How a nanobody changes against phosphopantetheine adenylyltransferase

The target is phosphopantetheine adenylyltransferase, an enzyme that carries out a late step in making coenzyme A. The binder is a nanobody, a single antibody domain that usually meets its target through three loops, CDR1, CDR2 and CDR3. Residues are numbered sequentially along each chain as shown.

Target sequence: MKTVITYGTFDMFHIGHLKLLERAKELGDRLIVAVSSDELNKVKGKKVIIPYDQRAKIVESIKFVDMVIPEDNWEQKIKDVKDNNVDIFVMGDDWEGKFDFLKEHCEVVYLSRTKNVSTTQFKNSAESIIKLLEQMVKELE
Starting nanobody: DVQLQASGGGSVQAGGSLRLSCVASQNLESFYALGWYRQVPGSQRERVALIVKKNRFYAGSVEGRFTISRDNAKNSIYLQMNNLKPEDSAVYYCRARSGEIYWGQGTQVTVSS

In silico complex, binder last:
Amino acid sequence: MKTVITYGTFDMFHIGHLKLLERAKELGDRLIVAVSSDELNKVKGKKVIIPYDQRAKIVESIKFVDMVIPEDNWEQKIKDVKDNNVDIFVMGDDWEGKFDFLKEHCEVVYLSRTKNVSTTQFKNSAESIIKLLEQMVKELE
Amino acid sequence: DVQLQASGGGSVQAGGSLRLSCVASQNLESFYALGWYRQVPGSQRERVALIVKKNRFYAGSVEGRFTISRDNAKNSIYLQMNNLKPEDSAVYYCRARSGEIYWGQGTQVTVSS
């Protein structure tokens, strides 16, 4: 049995997330997904719409995901790899090279992301709609 | 005890091609990761190409020029190196992983400009 791990926030889960998890699962037999806690995202200055409990439960429900663990800090990756007997560490290629220090413990691979689908794009569109609605309300006062 | 025997190194001019071969002493299907690494004196070994299941991964510096392949019947993995550059000069090592890591002996590749 070969274990794969990957990390992410997985806010507002979409097809790009699903394709990444499917490709990660294809590299092994068991996929562990570490989902960023609300506390970690606050420290990173990352705006997250869906709370950790819901994000983790959604990811846990995905056919390709065998286990979900929390990501509480940046330093836990070596410990997670050792504690879970991880064979392959996977990240998106926007992180290319940044986790190569893990190569002493497991195989490290970077996967290209699905273009034209992102939580950021959806958030920006929704924010634009919200701003327009707020403007309209102000004009009626 | 696993033995890997690498061969196919040599000297070529820039733009040339070489094919590296690595023969394993046991069935390739017993390994979950198969790869080629290279080392320039004074540097750490760097991964050039990797096979995991049906997937192949390449270092950015060699993508599109190098192709890793396997032949289970011959217990062999290969690295086809096309359009070679002086920067590709290194000692090349094959590597197999099943829980432990097994290294082949190095084969020197020298690319002259």

The structures and the changes in binding described here are computed by a structure prediction model, not measured in the lab.

In the starting model, the nanobody sits on a patch of the target with two characters. One part is greasy: Leu27 on a helix, Ile88, and the strand residues Val109 and Leu111. The other is charged: Glu107 in the middle, with Lys2, Asp29, Asp87 and Lys103 around it. From CDR1, Tyr32 packs against Lys2, Asp87 and Ile88, while Ala33 rests on Glu107. From CDR2, Val52, Lys53 and Asn55 touch Leu27, Lys53 also forms a salt bridge with Asp29, and Phe57 covers Leu27, Val109 and Leu111. Three nanobody arginines, Arg47 in the framework and Arg95 and Arg97 in CDR3, form salt bridges with Glu107. Arg47 also lies near Lys103, which has the same charge. The backbone of Ser98 hydrogen-bonds to Lys2.

Each round makes one or two mutations in the parent, the best design so far. A mutation is kept only if the prediction improves.

Round 1 makes two mutations, Tyr32 to Val in CDR1 and Ser98 to Asn in CDR3. The predicted effect is negative, and the parent stays as it was. Tyr32 had been packing on Lys2, Asp87 and Ile88, and the model no longer places the variant with confidence, so its new contacts can't be read. Valine is smaller and has no ring, which may matter, but the two changes can't be separated here.

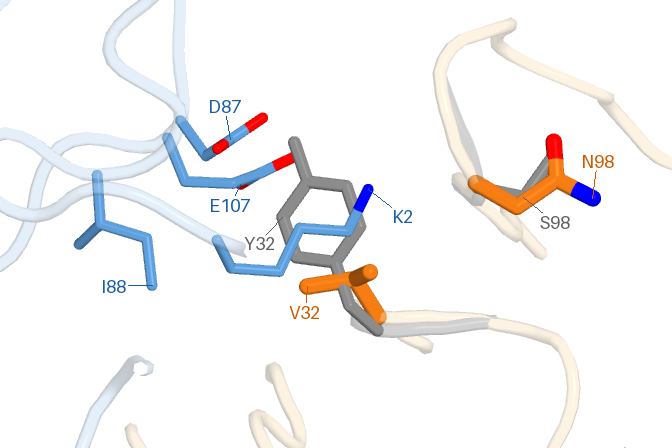
Tyr32 to Val and Ser98 to Asn laid onto the earlier design's pose, with old side chains gray, new ones orange, and target residues Lys2, Asp87, Ile88 and Glu107 blue. Here and below, any dashes link polar atoms that lie close in one sampled model; the discussion ignores those that don't recur across predictions.

Round 2 tests Tyr32 to His alone. Again the predicted effect is negative, and the parent is unchanged. Histidine keeps an aromatic ring, but a smaller and more polar one. That is a likely poor match for a place where the ring packs partly on Ile88, though without a reliable pose this remains a guess.

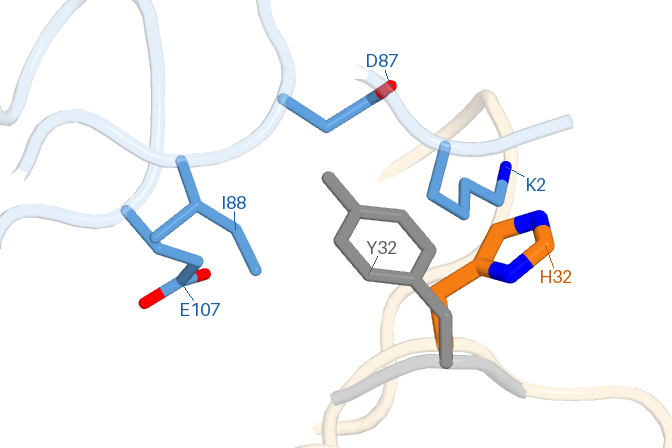
Tyr32 to His laid onto the earlier design's pose, near target residues Lys2, Asp87, Ile88 and Glu107.

Round 3 puts serine at the same position, Tyr32 to Ser. This has a negative predicted effect too, and the parent stays. Serine is small and polar, so it probably can't replace the tyrosine's broad contact with Lys2, Asp87 and Ile88. The model gives no dependable placement to check this against.

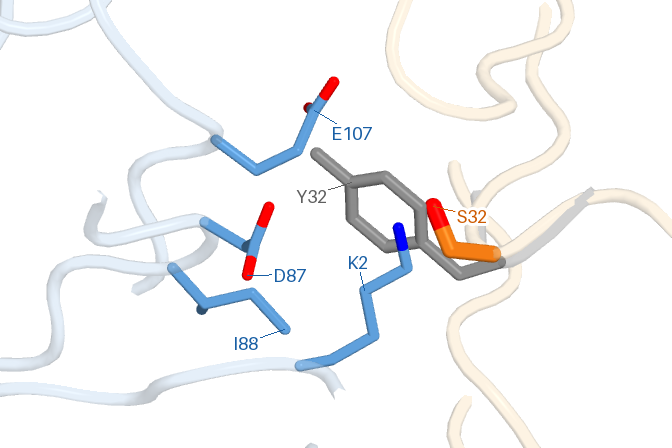
Tyr32 to Ser laid onto the earlier design's pose, near target residues Lys2, Asp87, Ile88 and Glu107.

Round 4 changes Tyr32 to Phe, which removes only the hydroxyl group. The predicted effect is positive, and Phe32 joins the parent. The ring still packs on Lys2 and Asp87, while its contact with Ile88 and Lys53's packing on Gly28 drop off the list. The contacts therefore show no gain. One plausible reason is that the hydroxyl had no hydrogen bond to the target, so a less polar ring suits the spot better.

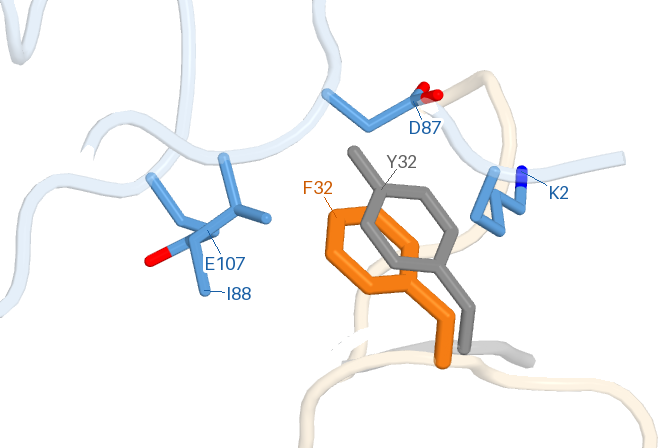
Tyr32 to Phe beside target residues Lys2, Asp87, Ile88 and Glu107.

Round 5 turns to CDR2 with Val52 to Ile. Its predicted effect is positive, and Ile52 is carried forward. Both side chains pack on Leu27 and Ile88, but isoleucine is slightly larger, which probably helps it fill this greasy spot. Nearby, the side chain of Lys53 gains a hydrogen bond to the backbone of Gly28.

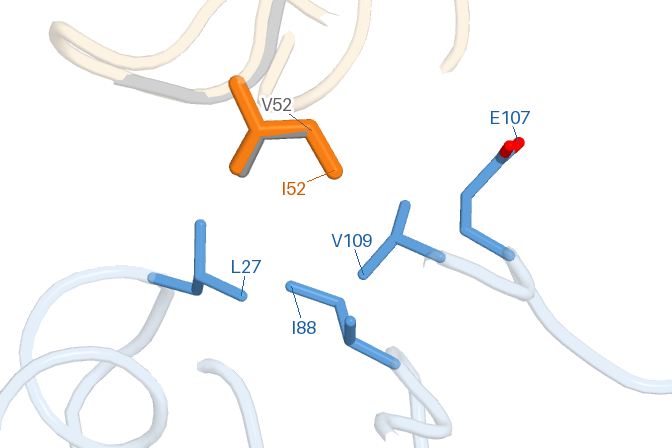
Val52 to Ile beside target residues Leu27, Ile88, Glu107 and Val109.

Round 6 replaces Asn55, also in CDR2, with Tyr. The predicted effect is roughly neutral, so the parent keeps Asn55. The asparagine packs on Leu27 alone; the tyrosine packs on Leu27 and Glu26 and hydrogen-bonds to Glu26. The backbone of Ser98 also regains its hydrogen bond to Lys2. The contacts don't explain why these additions bring no predicted benefit.

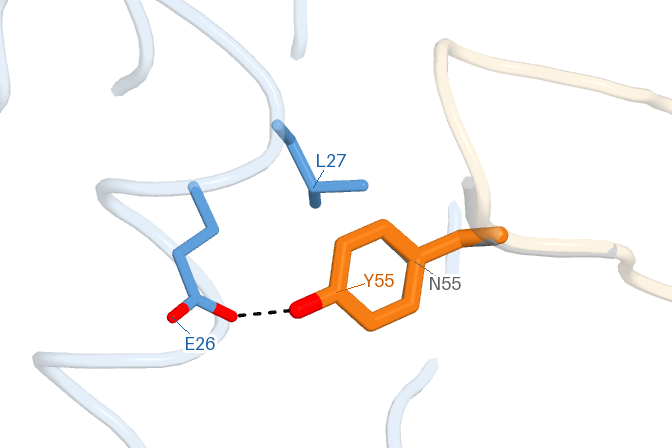
Asn55 to Tyr beside target residues Glu26 and Leu27.

Round 7 is Phe57 to Ile. The predicted effect is strongly negative, and the parent keeps its phenylalanine. Phe57 packs on Leu27, Val109 and Leu111, whereas Ile57 reaches only Val109. Lys53 loses its packing on Leu27 as well, and Arg47 is no longer close to Lys103. Isoleucine is just as greasy, so the likely shortfall is the size of the missing ring.

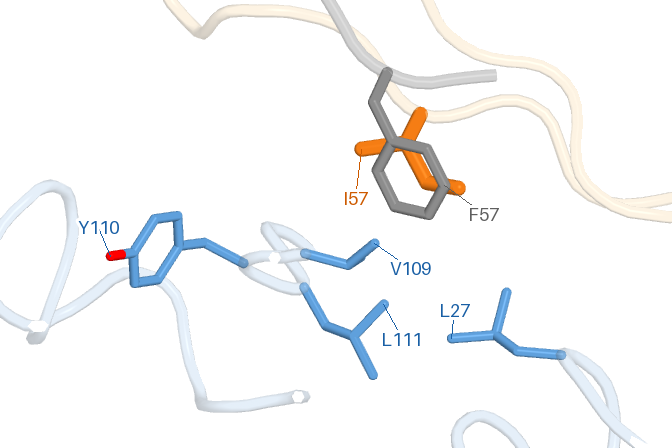
Phe57 to Ile beside target residues Leu27, Val109, Tyr110 and Leu111.

Round 8 changes Ala33 to Lys in CDR1, where the alanine packs on Glu107. The predicted effect is strongly negative, and the parent is kept. A lysine could in principle pair with Glu107, yet the model finds no trustworthy pose. The likeliest problem is bulk, since a long side chain replaces a very small one.

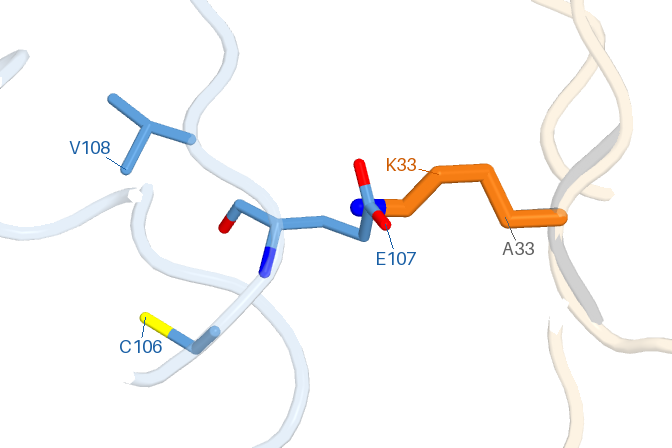
Ala33 to Lys laid onto the earlier design's pose, near target residues Cys106, Glu107 and Val108.

Round 9 returns to position 55 with Asn55 to Lys. The predicted effect is negative, and Asn55 stays. Lys55 still packs on Leu27 and adds a salt bridge with Glu26, so the listed contacts look better than the asparagine's. They don't account for the result, which is a reminder that an added salt bridge need not improve a prediction.

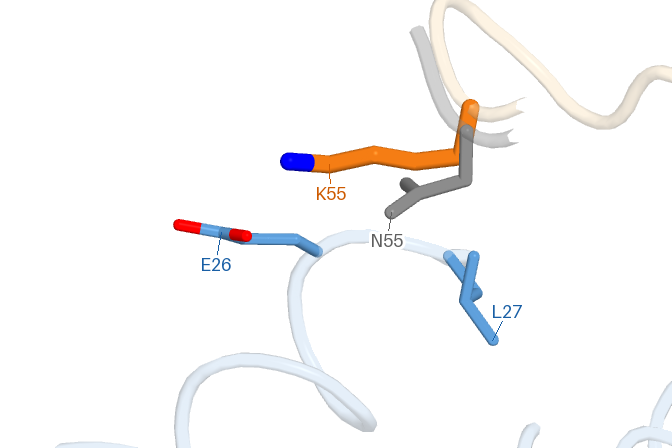
Asn55 to Lys beside target residues Glu26 and Leu27.

Round 10 changes Phe32 to Ile. The predicted effect is strongly negative, so Phe32 remains. In the current parent, Phe32 packs on Lys2, Asp87, Ile88 and Glu107; Ile32 keeps only Lys2 and Asp87. Since isoleucine is also nonpolar, the loss probably comes from giving up the broad, flat ring.

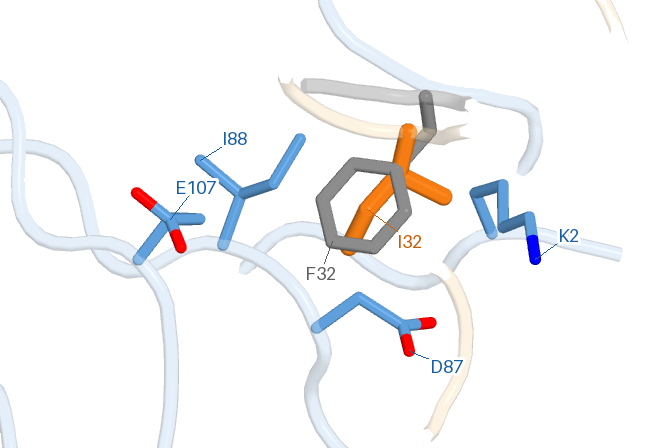
Phe32 to Ile beside target residues Lys2, Asp87, Ile88 and Glu107.

Round 11 moves to CDR3 with Gly99 to Asn. The predicted effect is positive, and Asn99 enters the parent. Glycine has no side chain and makes no steady contact with the target here, while Asn99 forms a hydrogen bond with Lys2. A polar, uncharged side chain beside a lysine is a reasonable explanation for the gain.

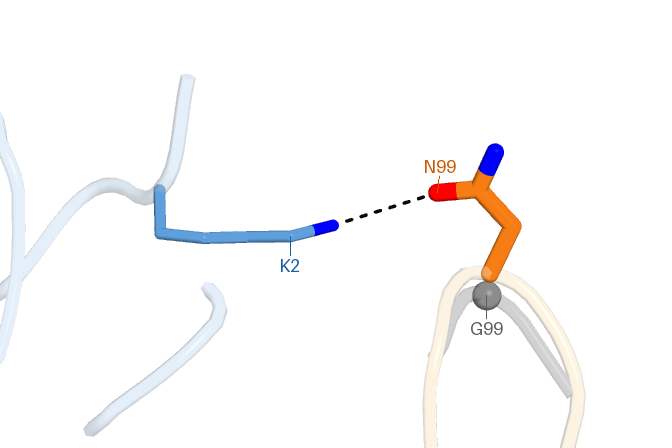
Gly99 to Asn beside target residue Lys2.

Round 12 tries Ala33 to Thr. The predicted effect is strongly negative, and Ala33 stays. Thr33 still packs on Glu107 and even hydrogen-bonds to it, and Lys53 packs on Gly28, but Asn99 loses its hydrogen bond to Lys2. As with lysine here, the extra size may be what the site doesn't tolerate.

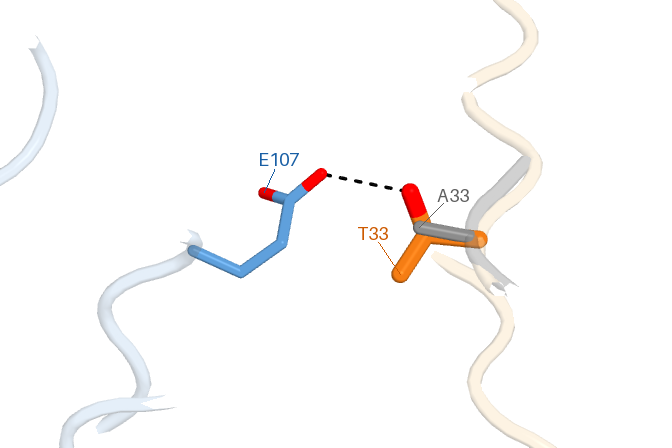
Ala33 to Thr beside target residue Glu107.

Round 13 combines Asn55 to Tyr with Glu100 to Pro in CDR3. The predicted effect is positive, and both mutations are carried forward. Tyr55 packs on Arg23, Glu26 and Leu27 and hydrogen-bonds to Glu26, while Lys54 gains a salt bridge with Glu26. Position 100 has no steady target contact before or after. Tyr55 alone was neutral in an earlier parent that lacked Asn99, so the gain can't be assigned to either mutation.

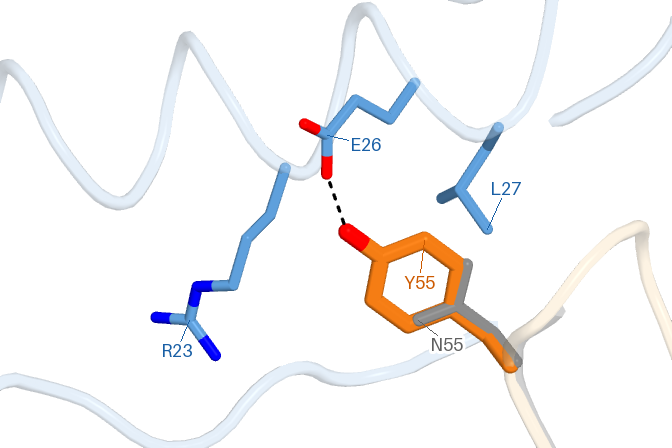
Asn55 to Tyr beside target residues Arg23, Glu26 and Leu27.

Round 14 changes Phe57 to Tyr. The predicted effect is strongly negative, and Phe57 stays. The phenylalanine's packing on Leu27, Val109 and Leu111 disappears, leaving Tyr57 with only a slight contact to Glu96. Lys54 also loses its salt bridge with Glu26, and Tyr55 its packing on Arg23. The added hydroxyl is probably unwelcome against such a greasy surface.

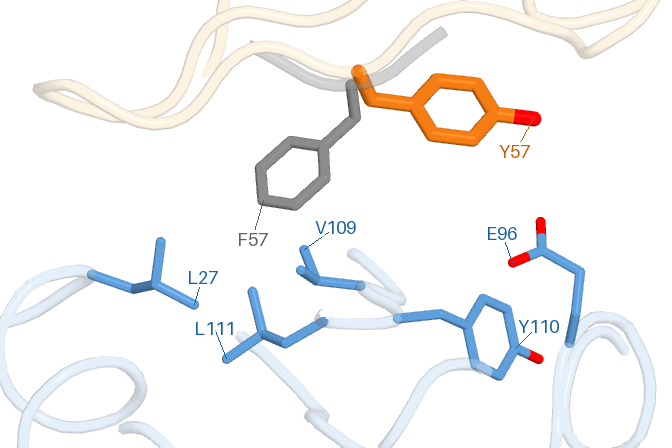
Phe57 to Tyr beside target residues Leu27, Glu96, Val109, Tyr110 and Leu111.

Round 15 is Leu50 to Gly, at the CDR2 end nearest the framework. The predicted effect is strongly negative, and the parent keeps Leu50. Leucine makes only slight contact with Glu107 and Val109, and glycine makes none that is steady. So small a loss of contact doesn't explain so large a drop, though removing a whole greasy side chain may leave a gap.

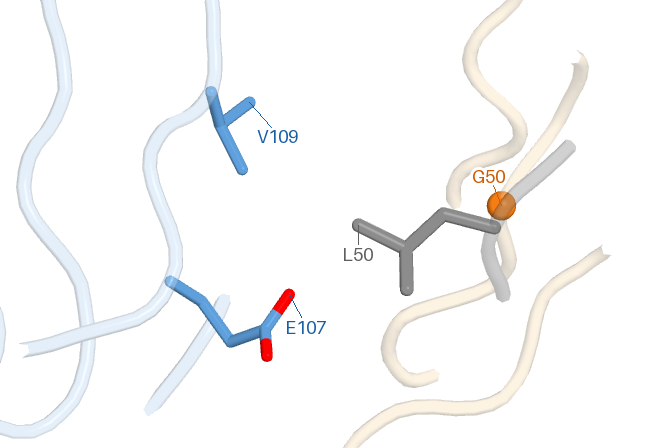
Leu50 to Gly beside target residues Glu107 and Val109.

Round 16 pairs Ser30 to Arg in CDR1 with Tyr55 to His in CDR2. The predicted effect is negative, and neither is kept. Position 30 has no steady target contact with either residue. His55 keeps the hydrogen bond to Glu26 and the packing on Glu26 and Leu27 but loses Arg23, and Lys54 loses its salt bridge with Glu26. The smaller ring may contribute, but the pair can't be untangled.

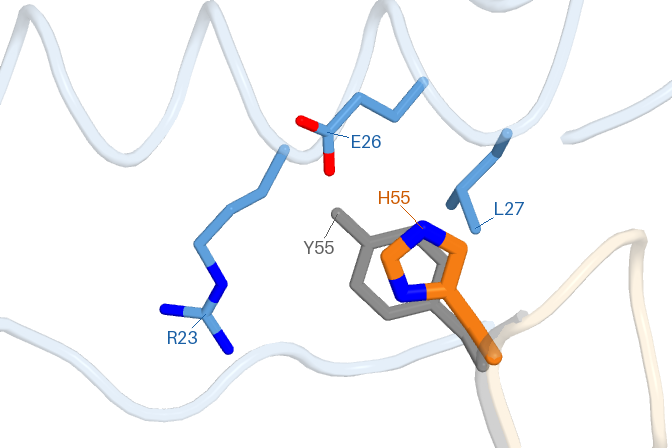
Tyr55 to His beside target residues Arg23, Glu26 and Leu27.

Round 17 changes Asn99 to Asp. The predicted effect is strongly negative, and Asn99 stays. In this parent, Asn99 only grazes Lys2 and Asp87. Aspartate might be expected to suit Lys2, but it also brings a negative charge near Asp87, and that repulsion is a possible cause. The model offers no firm pose to confirm it.

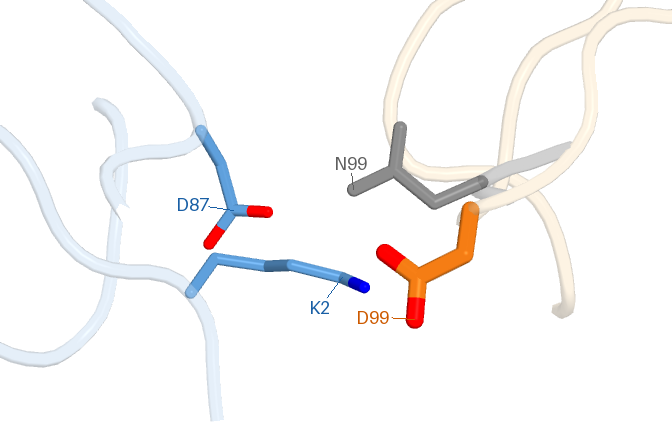
Asn99 to Asp laid onto the earlier design's pose, near target residues Lys2 and Asp87.

Round 18 replaces Arg97 with Thr in CDR3. The predicted effect is strongly negative, and the parent keeps Arg97. The arginine packs on Glu107 and forms a salt bridge with it. Threonine is shorter and uncharged, so it can't make that salt bridge, which probably explains much of the drop, although the variant's own pose is too uncertain to read.

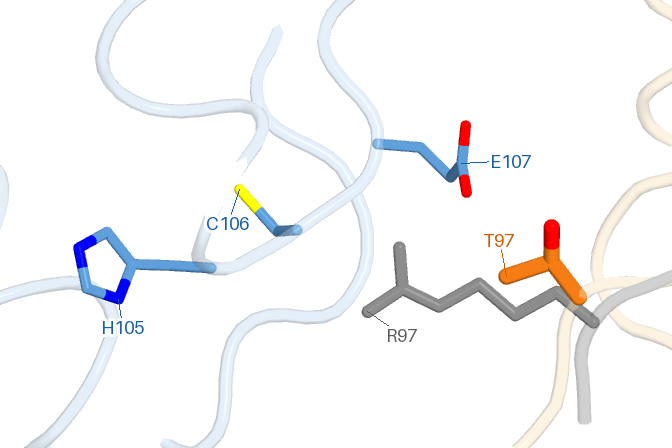
Arg97 to Thr laid onto the earlier design's pose, near target residues His105, Cys106 and Glu107.

The best design is therefore the parent from round 13, which carries Phe32, Ile52, Tyr55, Asn99 and Pro100. Its predicted improvement over the starting nanobody is large, and the model places its interface with confidence.

Final nanobody: DVQLQASGGGSVQAGGSLRLSCVASQNLESFFALGWYRQVPGSQRERVALIIKKYRFYAGSVEGRFTISRDNAKNSIYLQMNNLKPEDSAVYYCRARSNPIYWGQGTQVTVSS

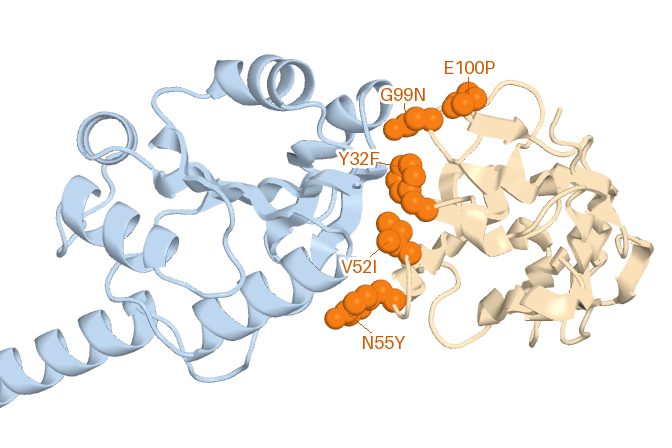
The whole final complex, with the target pale blue, the binder pale orange, and the side chains that differ from the start shown as orange spheres.

Taken together, the predictions favor a binder that matches both characters of this site. Against the greasy part, position 57 wants phenylalanine: isoleucine lacks the ring, tyrosine adds a polar group, and both do much worse. Position 32 also favors phenylalanine, ahead of tyrosine and well ahead of isoleucine, with histidine and serine also falling short. Position 52 prefers isoleucine to valine, and position 50 should keep its leucine rather than shrink to glycine.

Around the charged centre, Arg97 is worth keeping opposite Glu107. Arg47 and Arg95 make similar salt bridges, but neither was varied, so their importance is only inferred. Ala33 should stay small, since both larger replacements do much worse even though one gains a hydrogen bond to Glu107. At position 99, asparagine is favored over glycine, and the negative charge of aspartate is best avoided.

Position 55 calls for more caution. Tyrosine reaches Arg23, Glu26 and Leu27, but its gain appears only alongside Pro100, in a parent that already has Asn99. Lysine does worse there despite its salt bridge, and histidine was tested only together with another change. The broader lesson is to fill the greasy surface with side chains of the right size, keep positive charge facing Glu107, and not assume that every added contact improves predicted binding.